# Variants of a minibinder against 2-phospho-L-lactate guanylyltransferase

The starting design was a 67-residue minibinder that lay against 2-phospho-L-lactate guanylyltransferase from Nitrososphaerota, touching it with a helix, a loop and a short strand.

Target sequence: MGIICTKECQINLRLSVIIPVKQYNTAKTRLDVSDEQRAELCHLMLHETLLTLNRSADIHEIVVVTGEARAKRLSEAMGATTLYDDDSGVNQAVHTADTYLSKRQATMSLVIPLDMPLMEPSDISFLLKFFTPPTCILVVPSIRYDGTNALLRCPPDVMGTSYDDNSYRNHMAMARRAVTNNGLVHVPRMMHDVDTLMDLKYVLQRARPDLKQRINDILR

Starting design: NEFVKEVKKLFKKIIKALKKELKKSKDKEKVKDKMIFVAEETYKILAAAIGDEFVSLYLRNDSSSSN

Folding the sequences together gives this model.
């Protein structure tokens, strides 16, 4: 898919993953835990997401867009590029990343949130199976069909973004206008973001033991 | 699972019919929205049957309707 394994495949697919990260103290207000617990959960999930991305053979670079100092330090320590964000919303954060990537001639971008802790490298490989050149947009919805849990764009800024209410439908409509090759892809582990305690319980039932332990330690 | 296979067959048949309608339609956006709705409902049916974590479904949002 994004792996160049023969001489006949000369196009280097350079997938850049964009992760907008809000200040932990303003994120996830529906998560009914203390402010300290919420910040620790956000930080843990970002760490888990970066671990998964670093294990993926398909990814050329990770770009974390944030004003949260803890996220910046963690992301840089794990090999990501960080770009400053003044917490002006996800659309502005992605625009900042798009501007950065335009100067680097990246071939594809993937926008994902920090909070899909069940995601695995094979999910990214699976999504990329639906990529169709020369331009393409793929949308993964949230499980509730009210948001966008992954947005693949080739080239990286081929369309803007609309991370407002009903964003997945907005992104699908925008994609139809922007490119011929676009689609809606259901990728199970990428559809389960964490916004409420019920979402967190879903994760706890399925997480590997060490992740489960860290979540439970935070919730104690 | 025979139910899952039959639901996926039906999904494919409905999408195929909608793609034919799309080529003839004067309101192509409405037909495309119908395809998205069908994909949502198909996912919900399959998720109820086998659990959401086991369901993968793809809808190509084809804009070849410019034909």
């Amino acid at each position: 898919m994004g792996i160049i394994c023969t001489k006949e495949c000369q196009i280097n697919l350079r997938l850049s993953v964009i992760i907008p990260v809000k200040q932990y103290n303003t994120a996830k207000t529906r998560l009914d835990v203390s402010d300290e617990q919420r910040a620790e959960l956000c930080h843990l999930m970002l760490h888990e997401t970066l671990l998964t991305l670093n294990r993926s053979a398909d990814i050329h670079e990770i770009v974390v867009v944030t004003g949260e100092a803890r996220a910046k330090r963690l992301s840089e320590a794990m090999g990501a590029t960080t770009l400053y964000d003044d917490d002006s919303g996800v659309n502005q954060a992605v625009h900042t990343a798009d501007t950065y990537l335009s100067k680097r001639q990246a071939t594809m971008s993937l926008v994902i949130p920090l909070d899909m802790p069940l995601m695995e490298p094979s999910d990214i490989s699976f999504l990329l199976k639906f990529f169709t050149p020369p331009t393409c947009i793929l949308v993964v919805p949230s499980i509730r069909y009210d948001g966008t849990n992954a947005l693949l764009r080739c080239p990286p800024d081929v369309m803007g973004t609309s991370y407002d209410d009903n964003s997945y439908r907005n992104h699908m409509a925008m994609a139809r206008r922007a490119v011929t090759n676009n689609g809606l892809v259901h990728v199970p582990r990428m559809m389960h973001d964490v916004d409420t305690l019920m979402d967190l319980k879903y994760v706890l039932q399925r997480a590997r033991p060490d992740l489960k332990q860290r979540i439970n330690d935070i919730l104690r | 699972n025979e139910f899952v296979k039959e639901v996926k067959k039906l999904f494919k048949k409905i999408i195929k019919a909608l793609k034919k309608e799309l080529k003839k339609s004067k309101d192509k956006e409405k037909v495309k929205d119908k395809m998205i709705f069908v994909a949502e409902e198909t996912y919900k049916i399959l998720a109820a049957a086998i659990g959401d974590e086991f369901v993968s479904l793809y809808l190509r949002n084809d804009s070849s309707s410019s034909n």

The binder's second helix ran from target R176 past M172, R169 and Y168 to a patch around Y145. The following loop reached target H192, Y202 and R206, and the strand paired through its backbone with target N182, L184 and H186. All structures and binding effects described here came from computation rather than experiment. Each variant was made from the running best, initially the starting design, and compared with it.

## The paired strand and the second helix

The first variant combined L57N and Y58I. Binder L57 had rested against target H186 and formed backbone hydrogen bonds with it, while Y58 had touched target F130 and V185. Predicted affinity decreased sharply, and the binder could not be placed reliably. A loss of nonpolar surface along the strand may have contributed, but the two swaps could not be separated here.

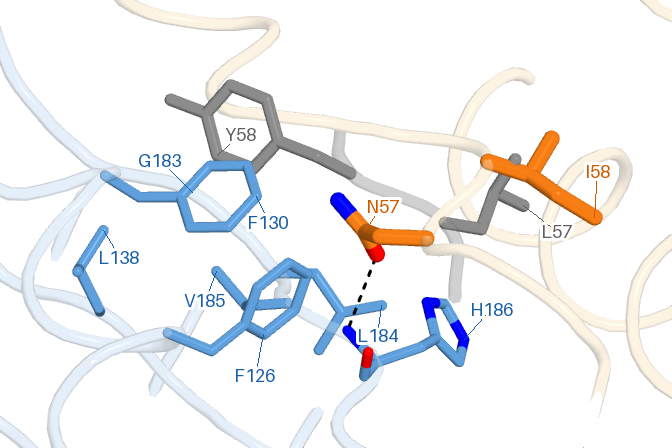
Swaps L57N and Y58I near target F130, V185 and H186, with old side chains in gray, new ones in orange and target residues in blue. Dashes in these pictures mark polar contacts in a single prediction; a bond that most other predictions lack is treated as absent in the text.

K32E and R60L were tried together. In the helix, K32 had lain against the like-charged target R176, and in the strand, R60 had hydrogen-bonded to target N181. The predicted effect was strongly positive, and both swaps entered the running best. E32 formed a salt bridge with target R176, and L60 settled against target F130. Some contacts disappeared, including the bridge from binder E29 to target R176. Replacing repulsion with attraction and covering an aromatic ring were both plausible gains, although neither was tested alone.

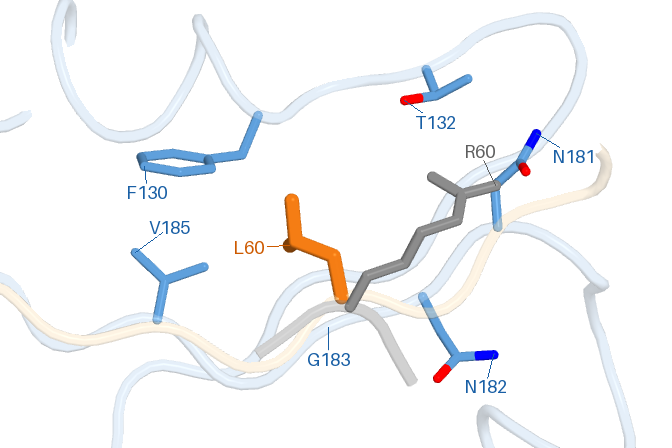
Swap R60L beside target F130 and N181.

L59N altered a strand residue whose only contact had been a backbone hydrogen bond with target L184. A large decrease in predicted affinity followed. N59 kept that bond, but in the helix, D33 moved its salt bridge from target R176 to R169, and I36 left target M172 for R169. Asparagine is polar and less suited to strands than leucine, so it may have unsettled the seating of strand and helix together.

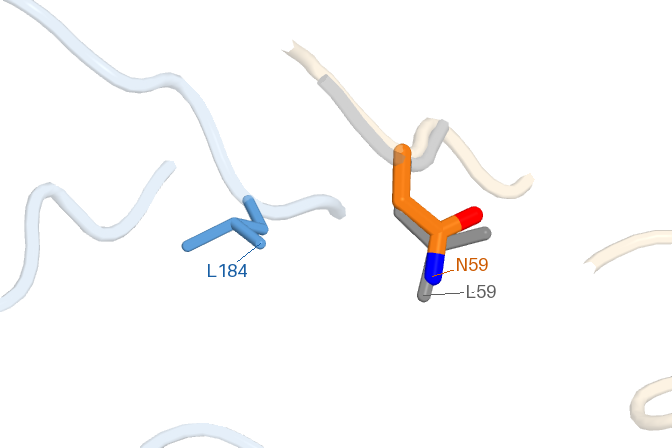
Swap L59N opposite target L184.

E40S shortened a helix residue that had touched target Y145, hydrogen-bonded to Y168 and formed a salt bridge with R169. The predicted effect was negative. S40 retained only the contact with target Y145, while binder S63 gained one with target T180. Serine, short and uncharged, probably could not replace the two polar interactions of glutamate.

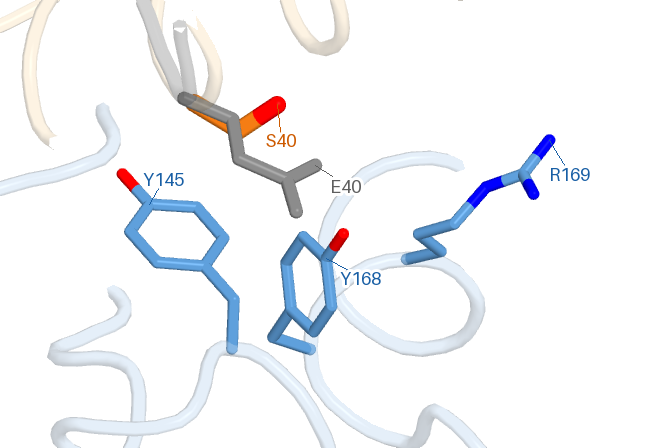
Swap E40S among target Y145, Y168 and R169.

The next variant paired Y43I with Y58W. Binder Y43 had fitted against target I143, Y145, H186 and M191, and Y58 against target F130 and V185. Predicted affinity decreased greatly, and the binder shifted position. I43 touched target Y145, L184 and H186, while W58 kept target F130 but left V185 for L138 and N181 to G183. Binder D33 and D52 lost polar bonds to target R176 and H192, respectively. Removing one aromatic ring, enlarging the other, or both could have disturbed the fit.

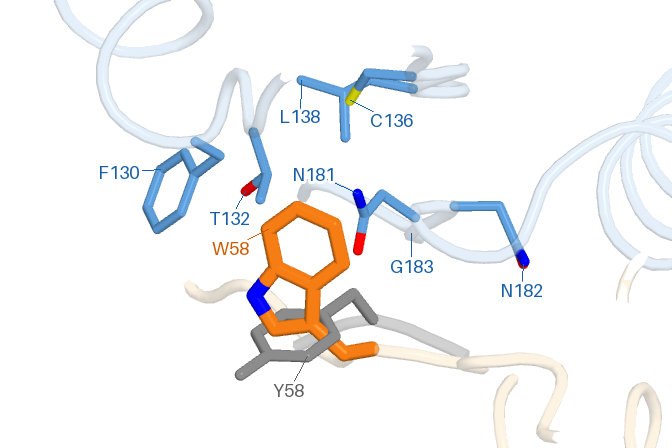
Swap Y58W near target F130, L138 and N181, with the old binder laid onto the new pose.

L57P replaced the leucine that had lain against target H186 and paired with its backbone. The predicted effect was strongly negative, and no dependable bound arrangement emerged. Proline lacks an amide hydrogen and restricts the backbone, so it probably interrupted the strand pairing.

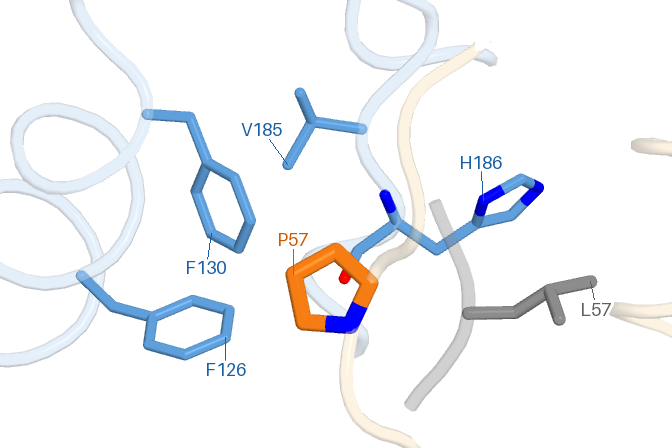
Swap L57P near target F126, F130, V185 and H186.

L57N was then tried alone at the same contact with target H186. Predicted affinity decreased steeply. N57 kept the backbone bonds and exchanged packing for a further hydrogen bond to the histidine. In the loop, D52 lost its packing against target I143 and Y202, and E53 lost its bridge to target R206. A bulky nonpolar side chain at position 57 may therefore help to position the loop. This swap could have accounted for much of the first variant's loss.

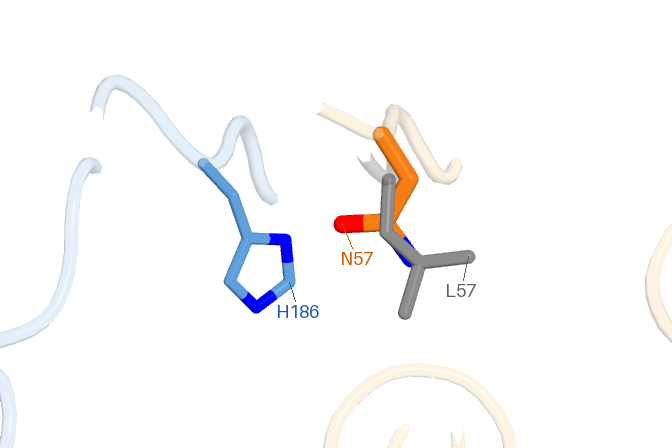
Swap L57N beside target H186.

L59V put a smaller, branched side chain on the residue that had paired with the backbone of target L184. The predicted effect was negative, though less so than with asparagine. The backbone bond persisted, and the contacts did not explain the loss. Both results suggested that leucine's size, as well as its nonpolar character, mattered here.

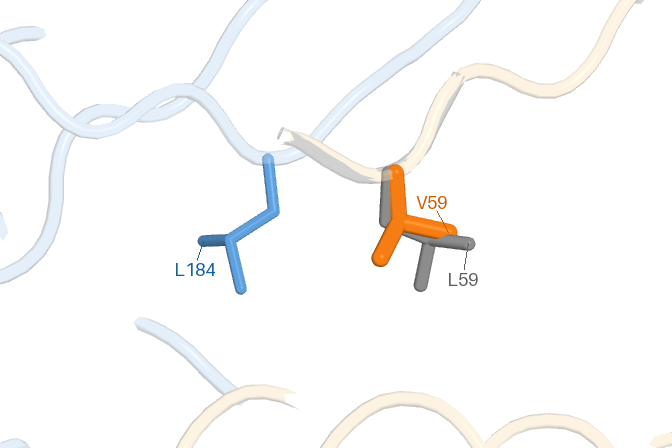
Swap L59V opposite target L184.

## The loop and its flanking contacts

D52V replaced a loop aspartate that had touched target I143 and Y202 and hydrogen-bonded to H192 and Y202. Predicted affinity decreased. V52 rested against target I143 and H192 without either hydrogen bond, and its nonpolar contacts apparently did not make up the difference.

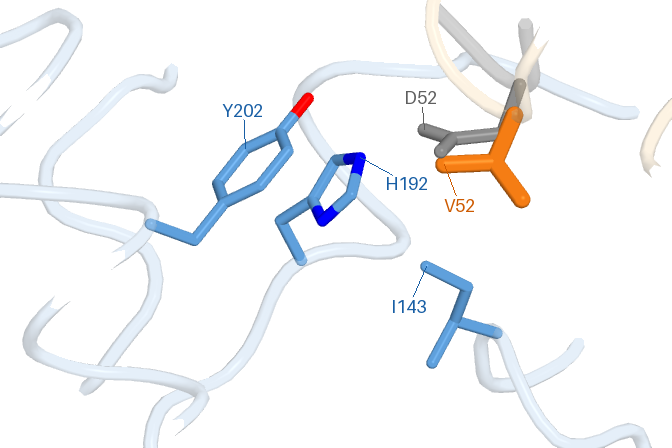
Swap D52V among target I143, H192 and Y202.

Y43H and E53I changed the helix and loop together. Y43 had covered target I143, Y145, H186 and M191, and E53 had formed a salt bridge with target R206. The predicted effect was large and negative, and the binder's placement became uncertain. Histidine offers a smaller, more polar ring, and isoleucine cannot form a salt bridge, so either swap might have been responsible.

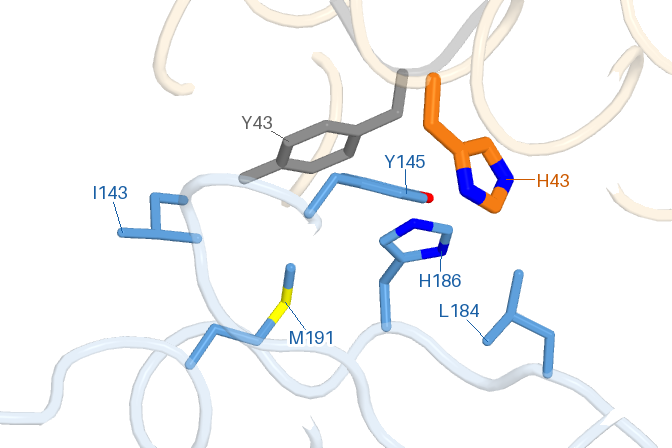
Swap Y43H near target I143, Y145, H186 and M191, with the variant laid onto the earlier design's pose.

D52A was combined with L57F, altering both the aspartate bonded to target H192 and Y202 and the leucine against target H186. Predicted affinity was essentially unchanged, and neither swap was kept. A52 only grazed target I143, P188 and H192. F57 preserved the leucine's backbone bonds and packing, and binder S56 gained contacts with target F126 and P188. Phenylalanine may have offset the lost hydrogen bonds, or the loop may have tolerated alanine better than valine.

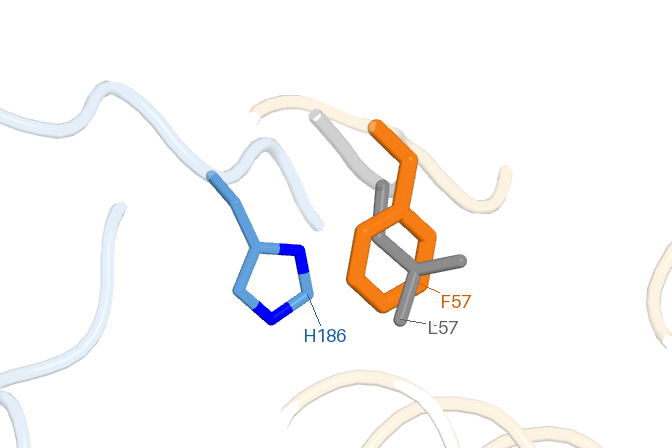
Swap L57F beside target H186.

## The strand's side chains and the two helices

Y58V trimmed the aromatic residue that had lain against target F130 and V185. Predicted affinity increased, and this variant became the running best. V58 kept both contacts, and binder N61 gained packing against target N182. Valine favors strand geometry and may have fitted this site more neatly, with no need for a large ring.

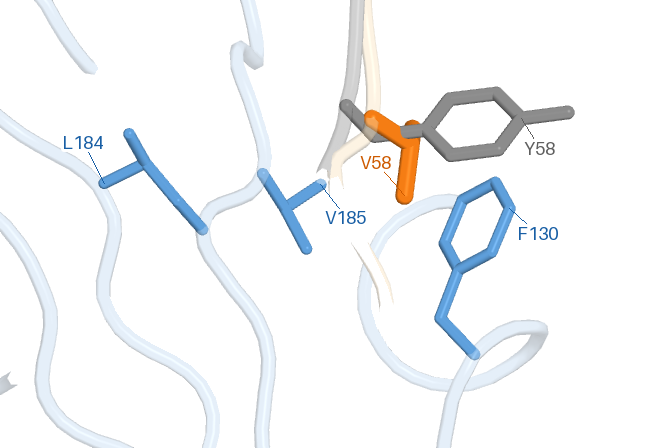
Swap Y58V near target F130, L184 and V185.

I36Q introduced an amide where isoleucine had touched target Y168 and M172. The predicted effect was positive, and the swap was carried forward. Q36 retained both contacts and added hydrogen bonds to target Y168 and R176, although binder L57 no longer packed against target H186. Glutamine probably suited this mixed surface because its methylene groups could pack while its tip reached polar partners.

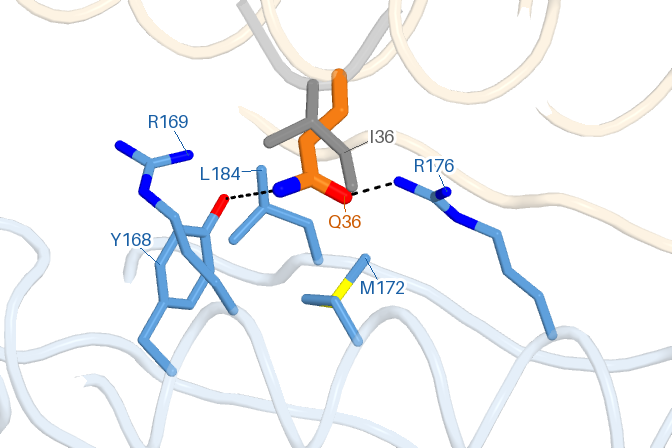
Swap I36Q among target Y168, M172 and R176.

F11Y added a hydroxyl to a residue of the first helix that had made no consistent contact with the target. The predicted effect was neutral, so the running best stood. Y11 likewise found no lasting partner. Binder Y43 lost its contacts with target I143 and Y145, at no evident cost.

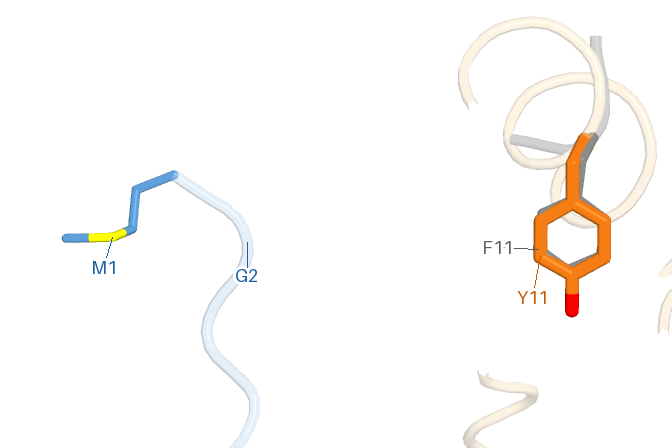
Swap F11Y shown with target M1 and G2.

K8L removed a charge from the same helix, at another position without a stable target contact. Predicted affinity stayed about the same, and the swap was not retained. L8 did not engage the target steadily either, which probably explained the lack of effect.

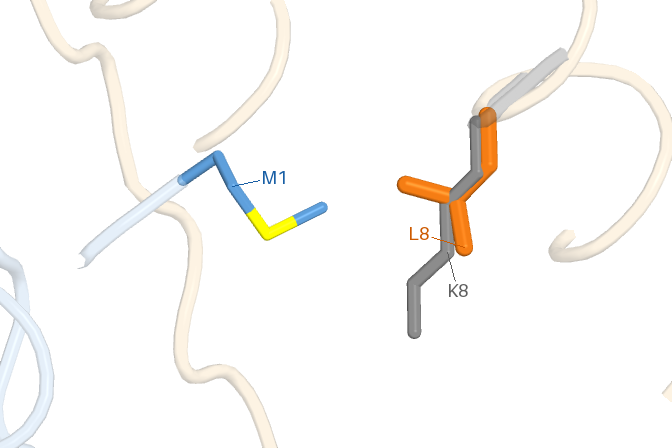
Swap K8L shown with target M1.

## The interface as a whole

The best design overall was the I36Q variant, which also carried K32E, Y58V and R60L. Its predicted affinity was far above that of the starting design, and its interface was modelled with confidence.

Final design: NEFVKEVKKLFKKIIKALKKELKKSKDKEKVEDKMQFVAEETYKILAAAIGDEFVSLVLLNDSSSSN

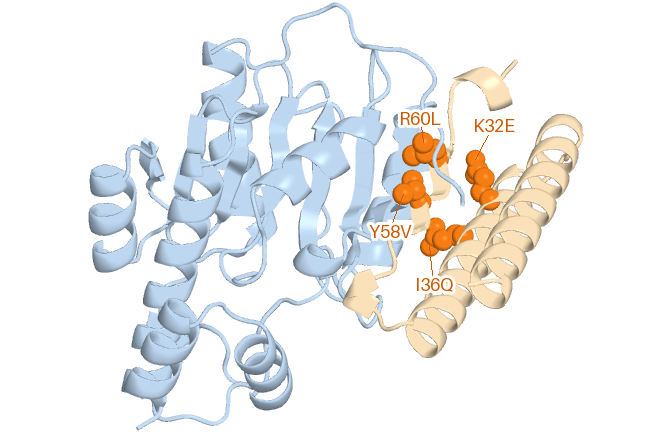
The whole final complex, with the target in pale blue, the binder in pale orange and side chains that differ from the start as orange spheres.

The predictions favored a binder strand whose residues 57, 59 and 61 paired with the backbone of target H186, L184 and N182. They favored nonpolar side chains from binder position 57 to 60: leucine at 57 (or possibly phenylalanine, seen only with D52A), compact valine at 58, leucine at 59 and leucine at 60, with 58 and 60 covering target F130.

Along the second helix, they favored acidic residues facing the target's arginines, with E40 toward target R169 and E32 toward target R176, although E32 shared its credit with L60. Glutamine at binder position 36 supplied both packing and hydrogen bonds. The best design also kept Y43 on the patch around target Y145, D52 bonded to target H192 and Y202, and E53 bridged to target R206, though Y43 and E53 were changed only in double swaps.

Swaps at binder positions 8 and 11 offered no predicted gain. The predictions argued against proline or asparagine at 57, asparagine or valine at 59, serine at 40 and valine at 52, and against pairing a smaller residue at 43 with tryptophan at 58 or isoleucine at 53.